The starting design was a 119-residue nanobody that had no well-defined seat on its target, a hydrogenase expression/formation protein from Hyphomicrobiales.

Target: MSTALINALAERHGLAVVNEAMVDSFLDAHEHTLLFFPGDAERLVESSDAAVILGELMKVFGDRIAPALVDKASERLLQRRYRFTAFPAMVFLRGRGYLGCITRLLDWQDYLGEIEALLGRDVSEPPPFRMPATQHPQGLPNGSRFDASSGDMP

Starting nanobody: QVQLVESGGGLVQPGGSLRLSCAASGFTVSDYNMYWVRQAPGKGPEWLSHMSAKSGKTKYTDSVKGRFTISRDNAKNTLYLQMNSLKPDDTAVYYCVARQRGDLSKWYWGQGTQVTVSS

Here is the predicted structure of the unmutated complex.
Amino acid sequence: MSTALINALAERHGLAVVNEAMVDSFLDAHEHTLLFFPGDAERLVESSDAAVILGELMKVFGDRIAPALVDKASERLLQRRYRFTAFPAMVFLRGRGYLGCITRLLDWQDYLGEIEALLGRDVSEPPPFRMPATQHPQGLPNGSRFDASSGDMP
Amino acid sequence: QVQLVESGGGLVQPGGSLRLSCAASGFTVSDYNMYWVRQAPGKGPEWLSHMSAKSGKTKYTDSVKGRFTISRDNAKNTLYLQMNSLKPDDTAVYYCVARQRGDLSKWYWGQGTQVTVSS
Repeated sequence: MSTALINALAERHGLAVVNEAMVDSFLDAHEHTLLFFPGDAERLVESSDAAVILGELMKVFGDRIAPALVDKASERLLQRRYRFTAFPAMVFLRGRGYLGCITRLLDWQDYLGEIEALLGRDVSEPPPFRMPATQHPQGLPNGSRFDASSGDMP
Repeated sequence: QVQLVESGGGLVQPGGSLRLSCAASGFTVSDYNMYWVRQAPGKGPEWLSHMSAKSGKTKYTDSVKGRFTISRDNAKNTLYLQMNSLKPDDTAVYYCVARQRGDLSKWYWGQGTQVTVSS
């Protein structure tokens, strides 16, 4: 990925962009990281609430948590690594260690409380990945989904 | 206008050392999150090191930990990367990167400096 391409993506989304090949180096370079998974790239603009919320969160947490946008091509691979089931998602890490994720829009006070709890937690394995109903290879019958945020076990 | 200008790259033998500099203008280096990132030919970028804006805490990726040291000189508004025990795998263009704390639209990159490690 060229420097010009990295700069263009960062300017457009206001975030560092990471893919599967470089995510571990990004994580190693920070004590805490927030990986943002916007989901459907055609709807990134329509996911503006999550991006606006992320921007406001970084005004509070930006000296403690480094944000990064997960490249579209890597979203499914890293979704499997962190075992969340819904987009958009915010995955929180200490180094390479998993702390937890948020996959729903919350009110402001709940974000603040949830993130502080995540930052005080020991690293853990991501929760078991759960897909709704077993039938088709594409996974999601009739709009069902898991809420992976409830799987922060320990 | 914000600018970052890297210097100090060059050709060095394996086991050698180099010190990269990044002269910053248009902002105060201690107010920004500062990074070194490298890109080898045909590979994606690798984030090597971070110095936190507020605390000045440093972090390193595993491949350079113990060999590379990030530092800054606030009086000169300059970021440094001391690179020791260089290996051929360290051959890359090295970039200084700055991110304003709390403002996700403000990432700045220098033009880069070439480091070549070859016998």

Nothing was measured at the bench; all structures and effects came from structure prediction. Numbering runs sequentially along each chain, without antibody conventions. Mutations were always in the nanobody, and each step was compared with the reference, the best design up to then.

Step 1 combined Lys59Ser in CDR2 with Gly102Tyr, Leu104Phe and Trp107Tyr in CDR3, none of which had established partners. Predicted affinity fell. The more aromatic loop still found no settled position, leaving no contacts to explain the drop.

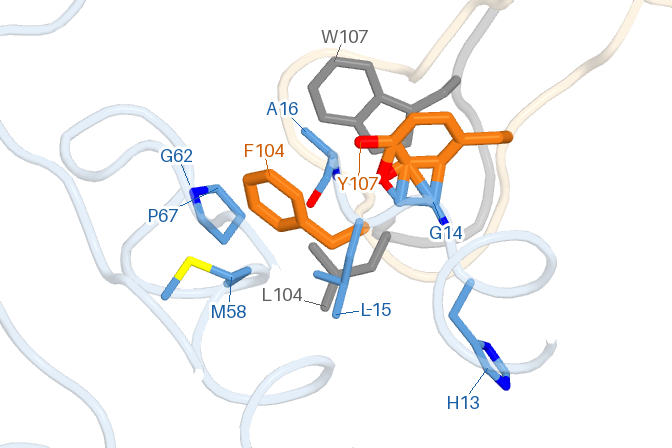
Leu104Phe and Trp107Tyr near target His13 to Ala16, with old side chains gray, new ones orange and target residues blue. Each close-up shows one of several predicted models, with close polar atoms joined by dashes; some don't hold up in repeat predictions, and the text doesn't count them.

Step 2 tried Tyr35His in CDR1, His50Trp in CDR2, and Arg99Gln and Gly102Asn in CDR3, again without known contacts. Computed binding went down. The placement remained uncertain and offered no explanation, and the starting design stayed the reference.

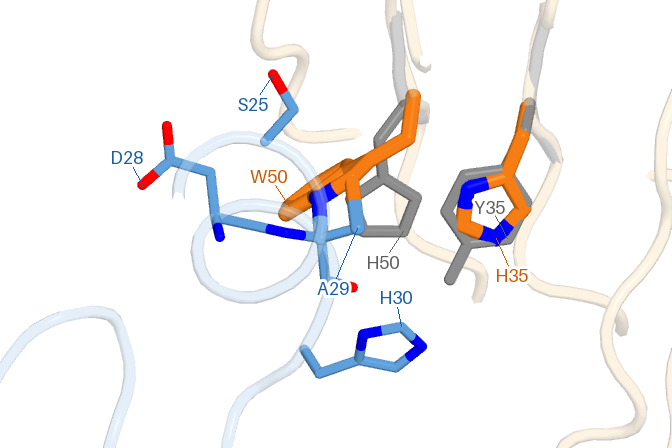
His50Trp and Tyr35His near target Ser25, Ala29 and His30, with the old binder laid onto the new pose.

Step 3 made Asn33His in CDR1 and Asp103Tyr, Ser105Ala and Trp107Leu in CDR3, where the old residues likewise had no defined partners. Predicted affinity rose sharply, and this became the reference. The nanobody now docked convincingly. Its His33 hydrogen-bonded to target Asp63, Tyr103 lay against target Gly55, Glu56 and Lys59, and Ala105 met target Pro67. Leu107 rested on target Gly14 and Ala16, making a main-chain hydrogen bond with the glycine. Removing an acid near Glu56 and fitting nonpolar groups against small residues plausibly helped, though no single mutation could be credited.

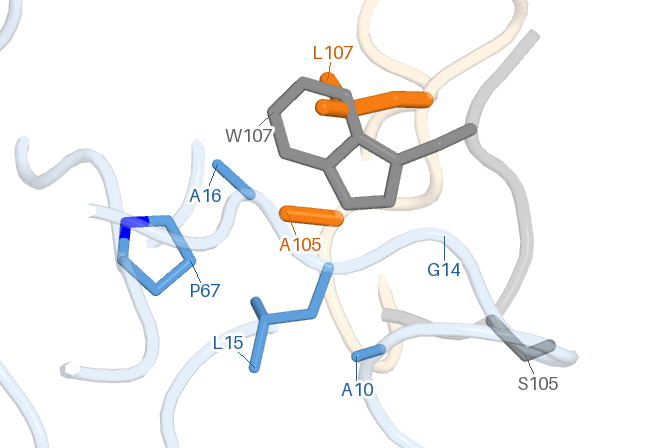
Trp107Leu and Ser105Ala with target Gly14, Leu15, Ala16 and Pro67.

Step 4 brought Tyr35Asn, Arg101Leu, Tyr103Leu and Leu107Ile. In the reference, Tyr35 hydrogen-bonded to target His30, CDR3's Arg101 formed a salt bridge with target Asp63, Tyr103 covered the Gly55 helix and Leu107 held the Gly14 loop. The predicted effect was strongly negative. No reliable pose survived, perhaps because four separate anchors had changed at once.

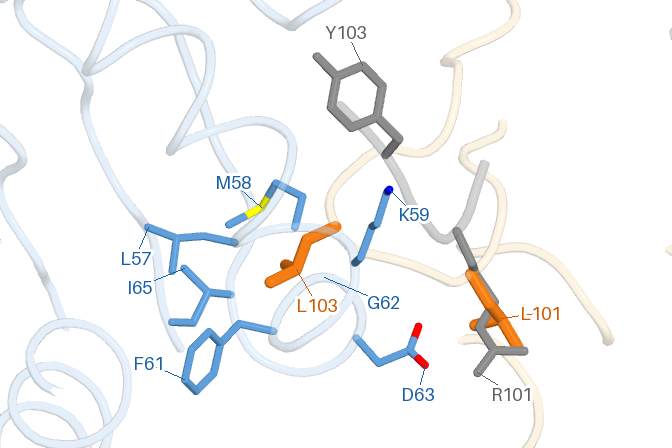
Tyr103Leu and Arg101Leu near target Met58, Lys59 and Asp63, with the variant laid onto the earlier pose.

Step 5 paired Arg101Val with Leu107His, replacing the partners of target Asp63 and Gly14. It was computed to be highly unfavorable. Val101 touched target Gly62 and Asp63 but could not form a salt bridge. His107 kept the main-chain bond and added another hydrogen bond to Gly14, while nanobody His50 lost target His30 and Tyr103 lost target Gly55. The extra bond apparently did not make up for these losses.

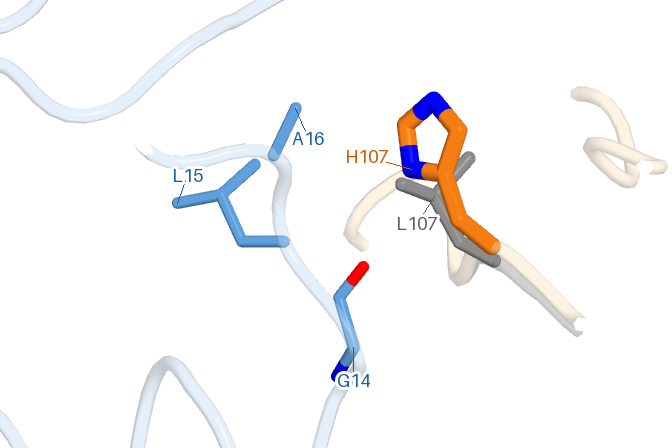
Leu107His with target Gly14, Leu15 and Ala16.

Step 6 changed the same two contact residues through Arg101Lys and Leu107Glu. Computed binding dropped steeply, and the docking became uncertain. Lysine kept the charge but lacked arginine's reach and forked hydrogen bonding, while glutamate put a charge where leucine had met a nonpolar patch. Either could have been responsible.

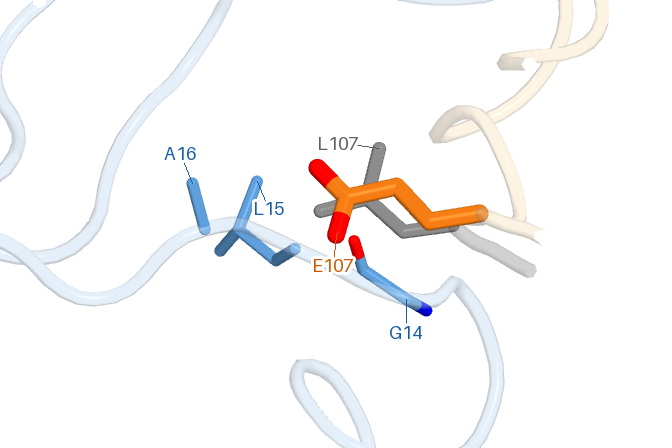
Leu107Glu with target Gly14, Leu15 and Ala16.

Step 7 introduced Lys59Ser, Arg99Glu, Tyr103Gln and Ala105Ile. The nanobody's Lys59 had lain along target Ala29, His30 and Glu31, and Arg99 had hydrogen-bonded to the backbone of target Gly62. Tyr103 had covered the Gly55 helix, and Ala105 had touched target Pro67. The calculation heavily disfavored the set and gave no clear placement. Removing two positive charges and adding an acid probably suited this rather acidic surface poorly.

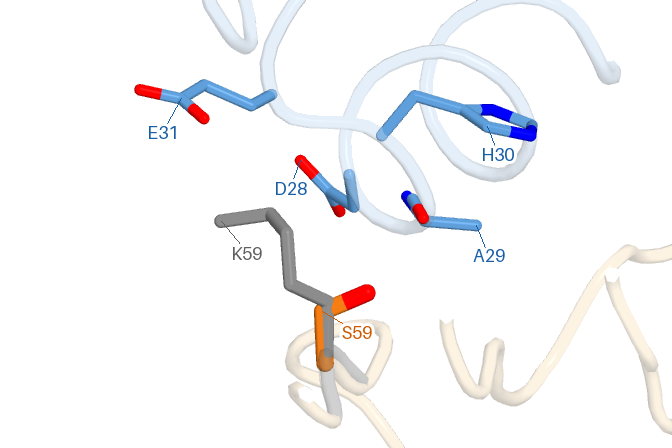
Nanobody Lys59Ser near target Asp28 to Glu31, with the variant laid onto the earlier pose.

In step 8, Tyr35Ser and Leu107Gln replaced side chains that sat on target His30 and the Gly14 loop. Predicted affinity fell a long way, and the pose dissolved. Serine was probably too short to reach His30, and glutamine may have been too polar for leucine's place.

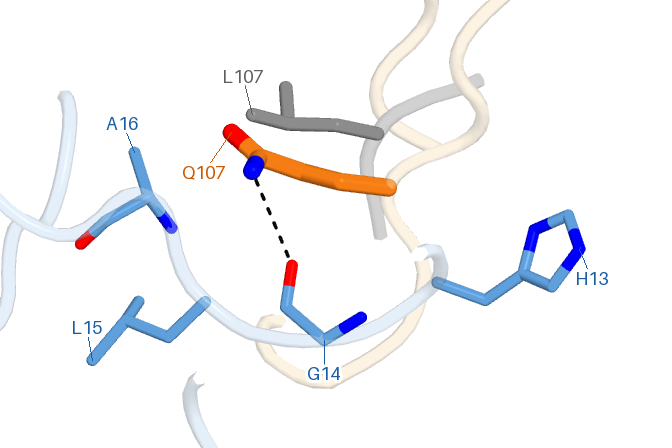
Leu107Gln with target His13 to Ala16.

Step 9 used Tyr103Ser and Leu107Asp, at the contacts with the target's Gly55 helix and Gly14 loop. The predicted effect was large and negative. The nanobody had no dependable position, plausibly because short polar groups could not cover either surface.

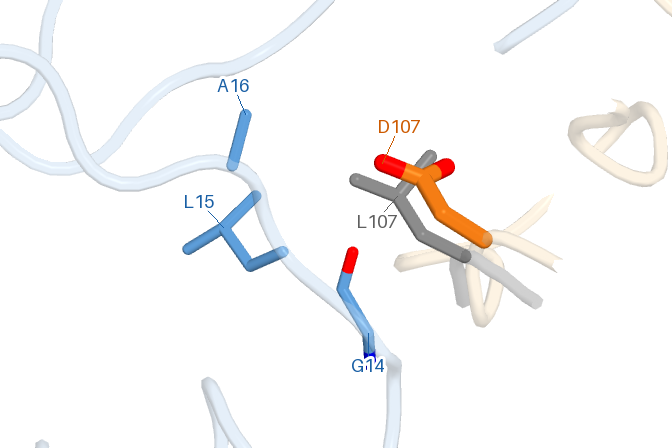
Leu107Asp with target Gly14, Leu15 and Ala16.

Step 10 made Arg99Lys and Arg101His, exchanging the arginines that bonded to target Gly62 and Asp63. Computed binding went far down, with no defined complex remaining. Even these related residues did not serve together, suggesting that at least one site depended on the guanidinium group.

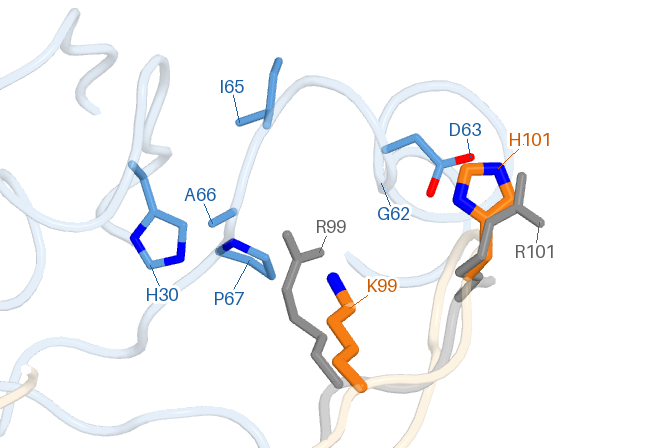
Arg99Lys and Arg101His near target Gly62, Asp63 and Ala66, with the variant laid onto the earlier pose.

Step 11 combined Ser52Ala in CDR2 with Lys106Leu in CDR3. Ser52 had no lasting target contact, whereas Lys106 leaned on target His13. The pair was computed to be favorable and became the reference. Ala52 also made no persistent contact, but Leu106 settled on target Gly14, and framework Trp109 gained packing and a hydrogen bond to the backbone of target Arg12. Meanwhile nanobody Leu104 left His13, and Leu107 gave up its packing on Gly14 but kept the main-chain bond. Losing a positive charge near Arg12 may have let the loops fit better, although Ala52 could have contributed indirectly.

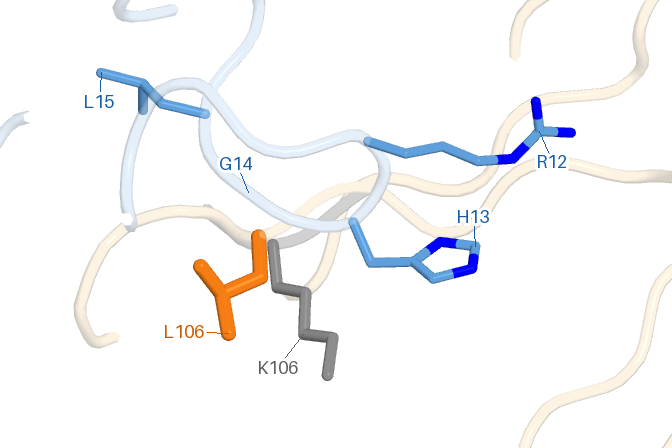
Lys106Leu with target Arg12 to Leu15.

Step 12 tried His33Tyr and Leu106Asp, where histidine had hydrogen-bonded to target Asp63 and leucine had covered target Gly14. Predicted affinity fell markedly, and the placement was lost. Tyrosine may have been too long to keep the bond, and aspartate would have been costly to bury.

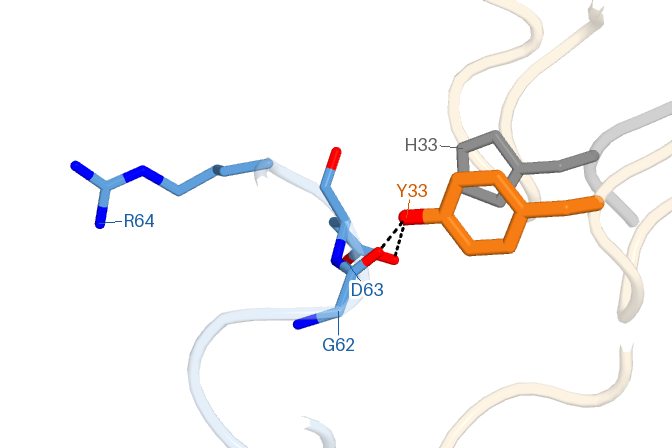
His33Tyr with target Gly62, Asp63 and Arg64.

Step 13 comprised Arg99Phe, Tyr103Leu, Leu106Tyr and Tyr108Phe. The first three old residues had engaged target Gly62, the Gly55 helix and Gly14, respectively, while Tyr108 only grazed target His13. The calculation strongly disfavored the variant, which had no settled pose. Phenylalanine could not replace arginine's side-chain hydrogen bond, one of several possible causes.

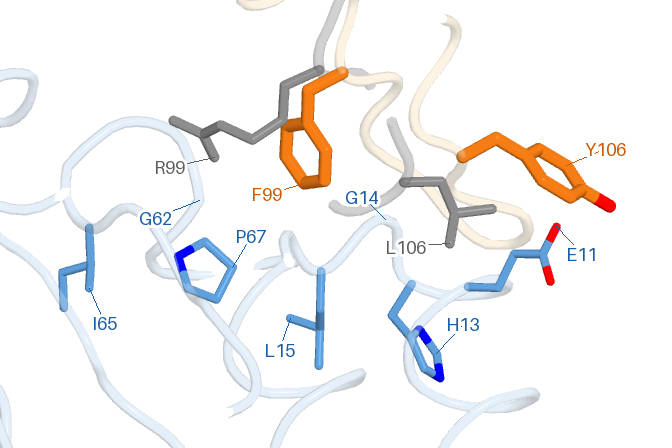
Arg99Phe and Leu106Tyr near target His13, Gly14, Gly62 and Pro67.

Step 14 paired Tyr103Arg with Leu107Tyr. The old tyrosine had rested on target Gly55 and Lys59, and the leucine on target Leu15 and Ala16. Computed binding went down substantially. Tyr107 preserved those contacts and the main-chain bond, but Arg103 merely brushed target Met58. Nanobody Leu106 shifted from target Gly14 to His13, His50 lost target His30, and Trp109 lost its bond to target Arg12. A flexible cation near target Lys59 was probably a poor substitute for a flat ring, though Tyr107's bulk may also have displaced its neighbors.

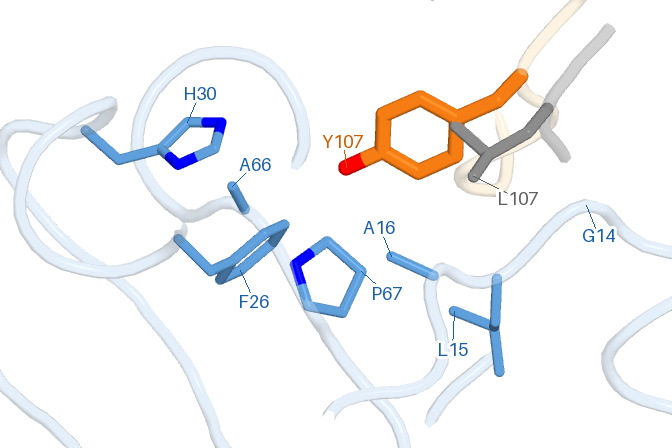
Leu107Tyr with target Gly14 to Ala16, Phe26 and Pro67.

Step 15 made His50Tyr, Leu104Ser, Leu107Ile and Tyr108Thr. His50 had hydrogen-bonded to the backbone of target Ala29, and Leu104 had touched target Leu9 and Gly55. Leu107 had held the Gly14 loop, and Tyr108 had skimmed target His13. The predicted effect was severely negative, with no trustworthy docking. Lost hydrophobic cover at 104 and altered shapes at 50 and 107 were all plausible causes.

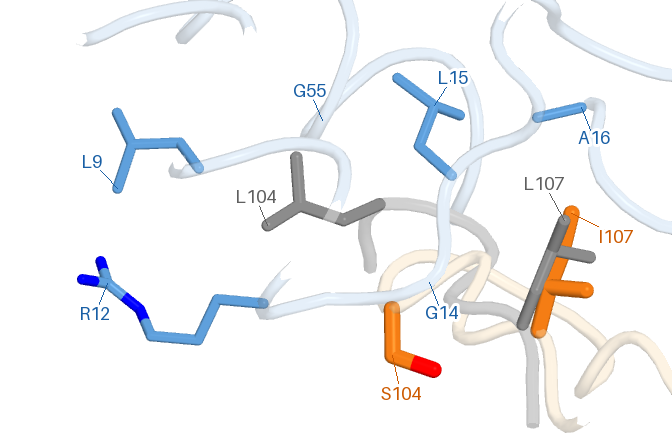
Leu107Ile and Leu104Ser with target Leu9, Gly14 to Ala16 and Gly55.

The best design overall came from step 11, carrying Asn33His, Ser52Ala, Asp103Tyr, Ser105Ala, Lys106Leu and Trp107Leu. Its interface was confidently modelled, and its predicted affinity was far above the start's.

Final nanobody: QVQLVESGGGLVQPGGSLRLSCAASGFTVSDYHMYWVRQAPGKGPEWLSHMAAKSGKTKYTDSVKGRFTISRDNAKNTLYLQMNSLKPDDTAVYYCVARQRGYLALLYWGQGTQVTVSS

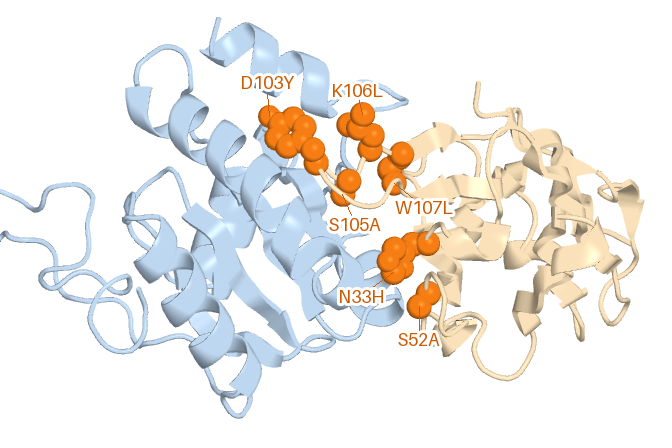
The final complex, with the target pale blue, the nanobody pale orange and side chains that differ from the start as orange spheres.

The predictions favored a largely hydrophobic CDR3 stretch: a flat ring at 103 over target Gly55 and Lys59, leucine at 104 by target Leu9, alanine at 105 against target Pro67, and leucines at 106 and 107 along the target's Gly14 loop. Around it they favored hydrogen-bond donors, with His33, Arg99 and Arg101 facing target Gly62 and Asp63, and Tyr35, His50 and Lys59 facing target Ala29 to Glu31. The framework also took part, with Trp47 on target Ser25 and Phe26, Thr61 on target Asp28, Asp62 paired with target Arg96, and Trp109 on target Arg12.

Disfavored variants put polar or charged groups at 103, 104, 106 or 107, shortened Tyr35, or replaced either arginine; even those with isoleucine or tyrosine at 107 fared poorly. Because mutations always came in groups, the predictions supported this overall pattern more firmly than any single position.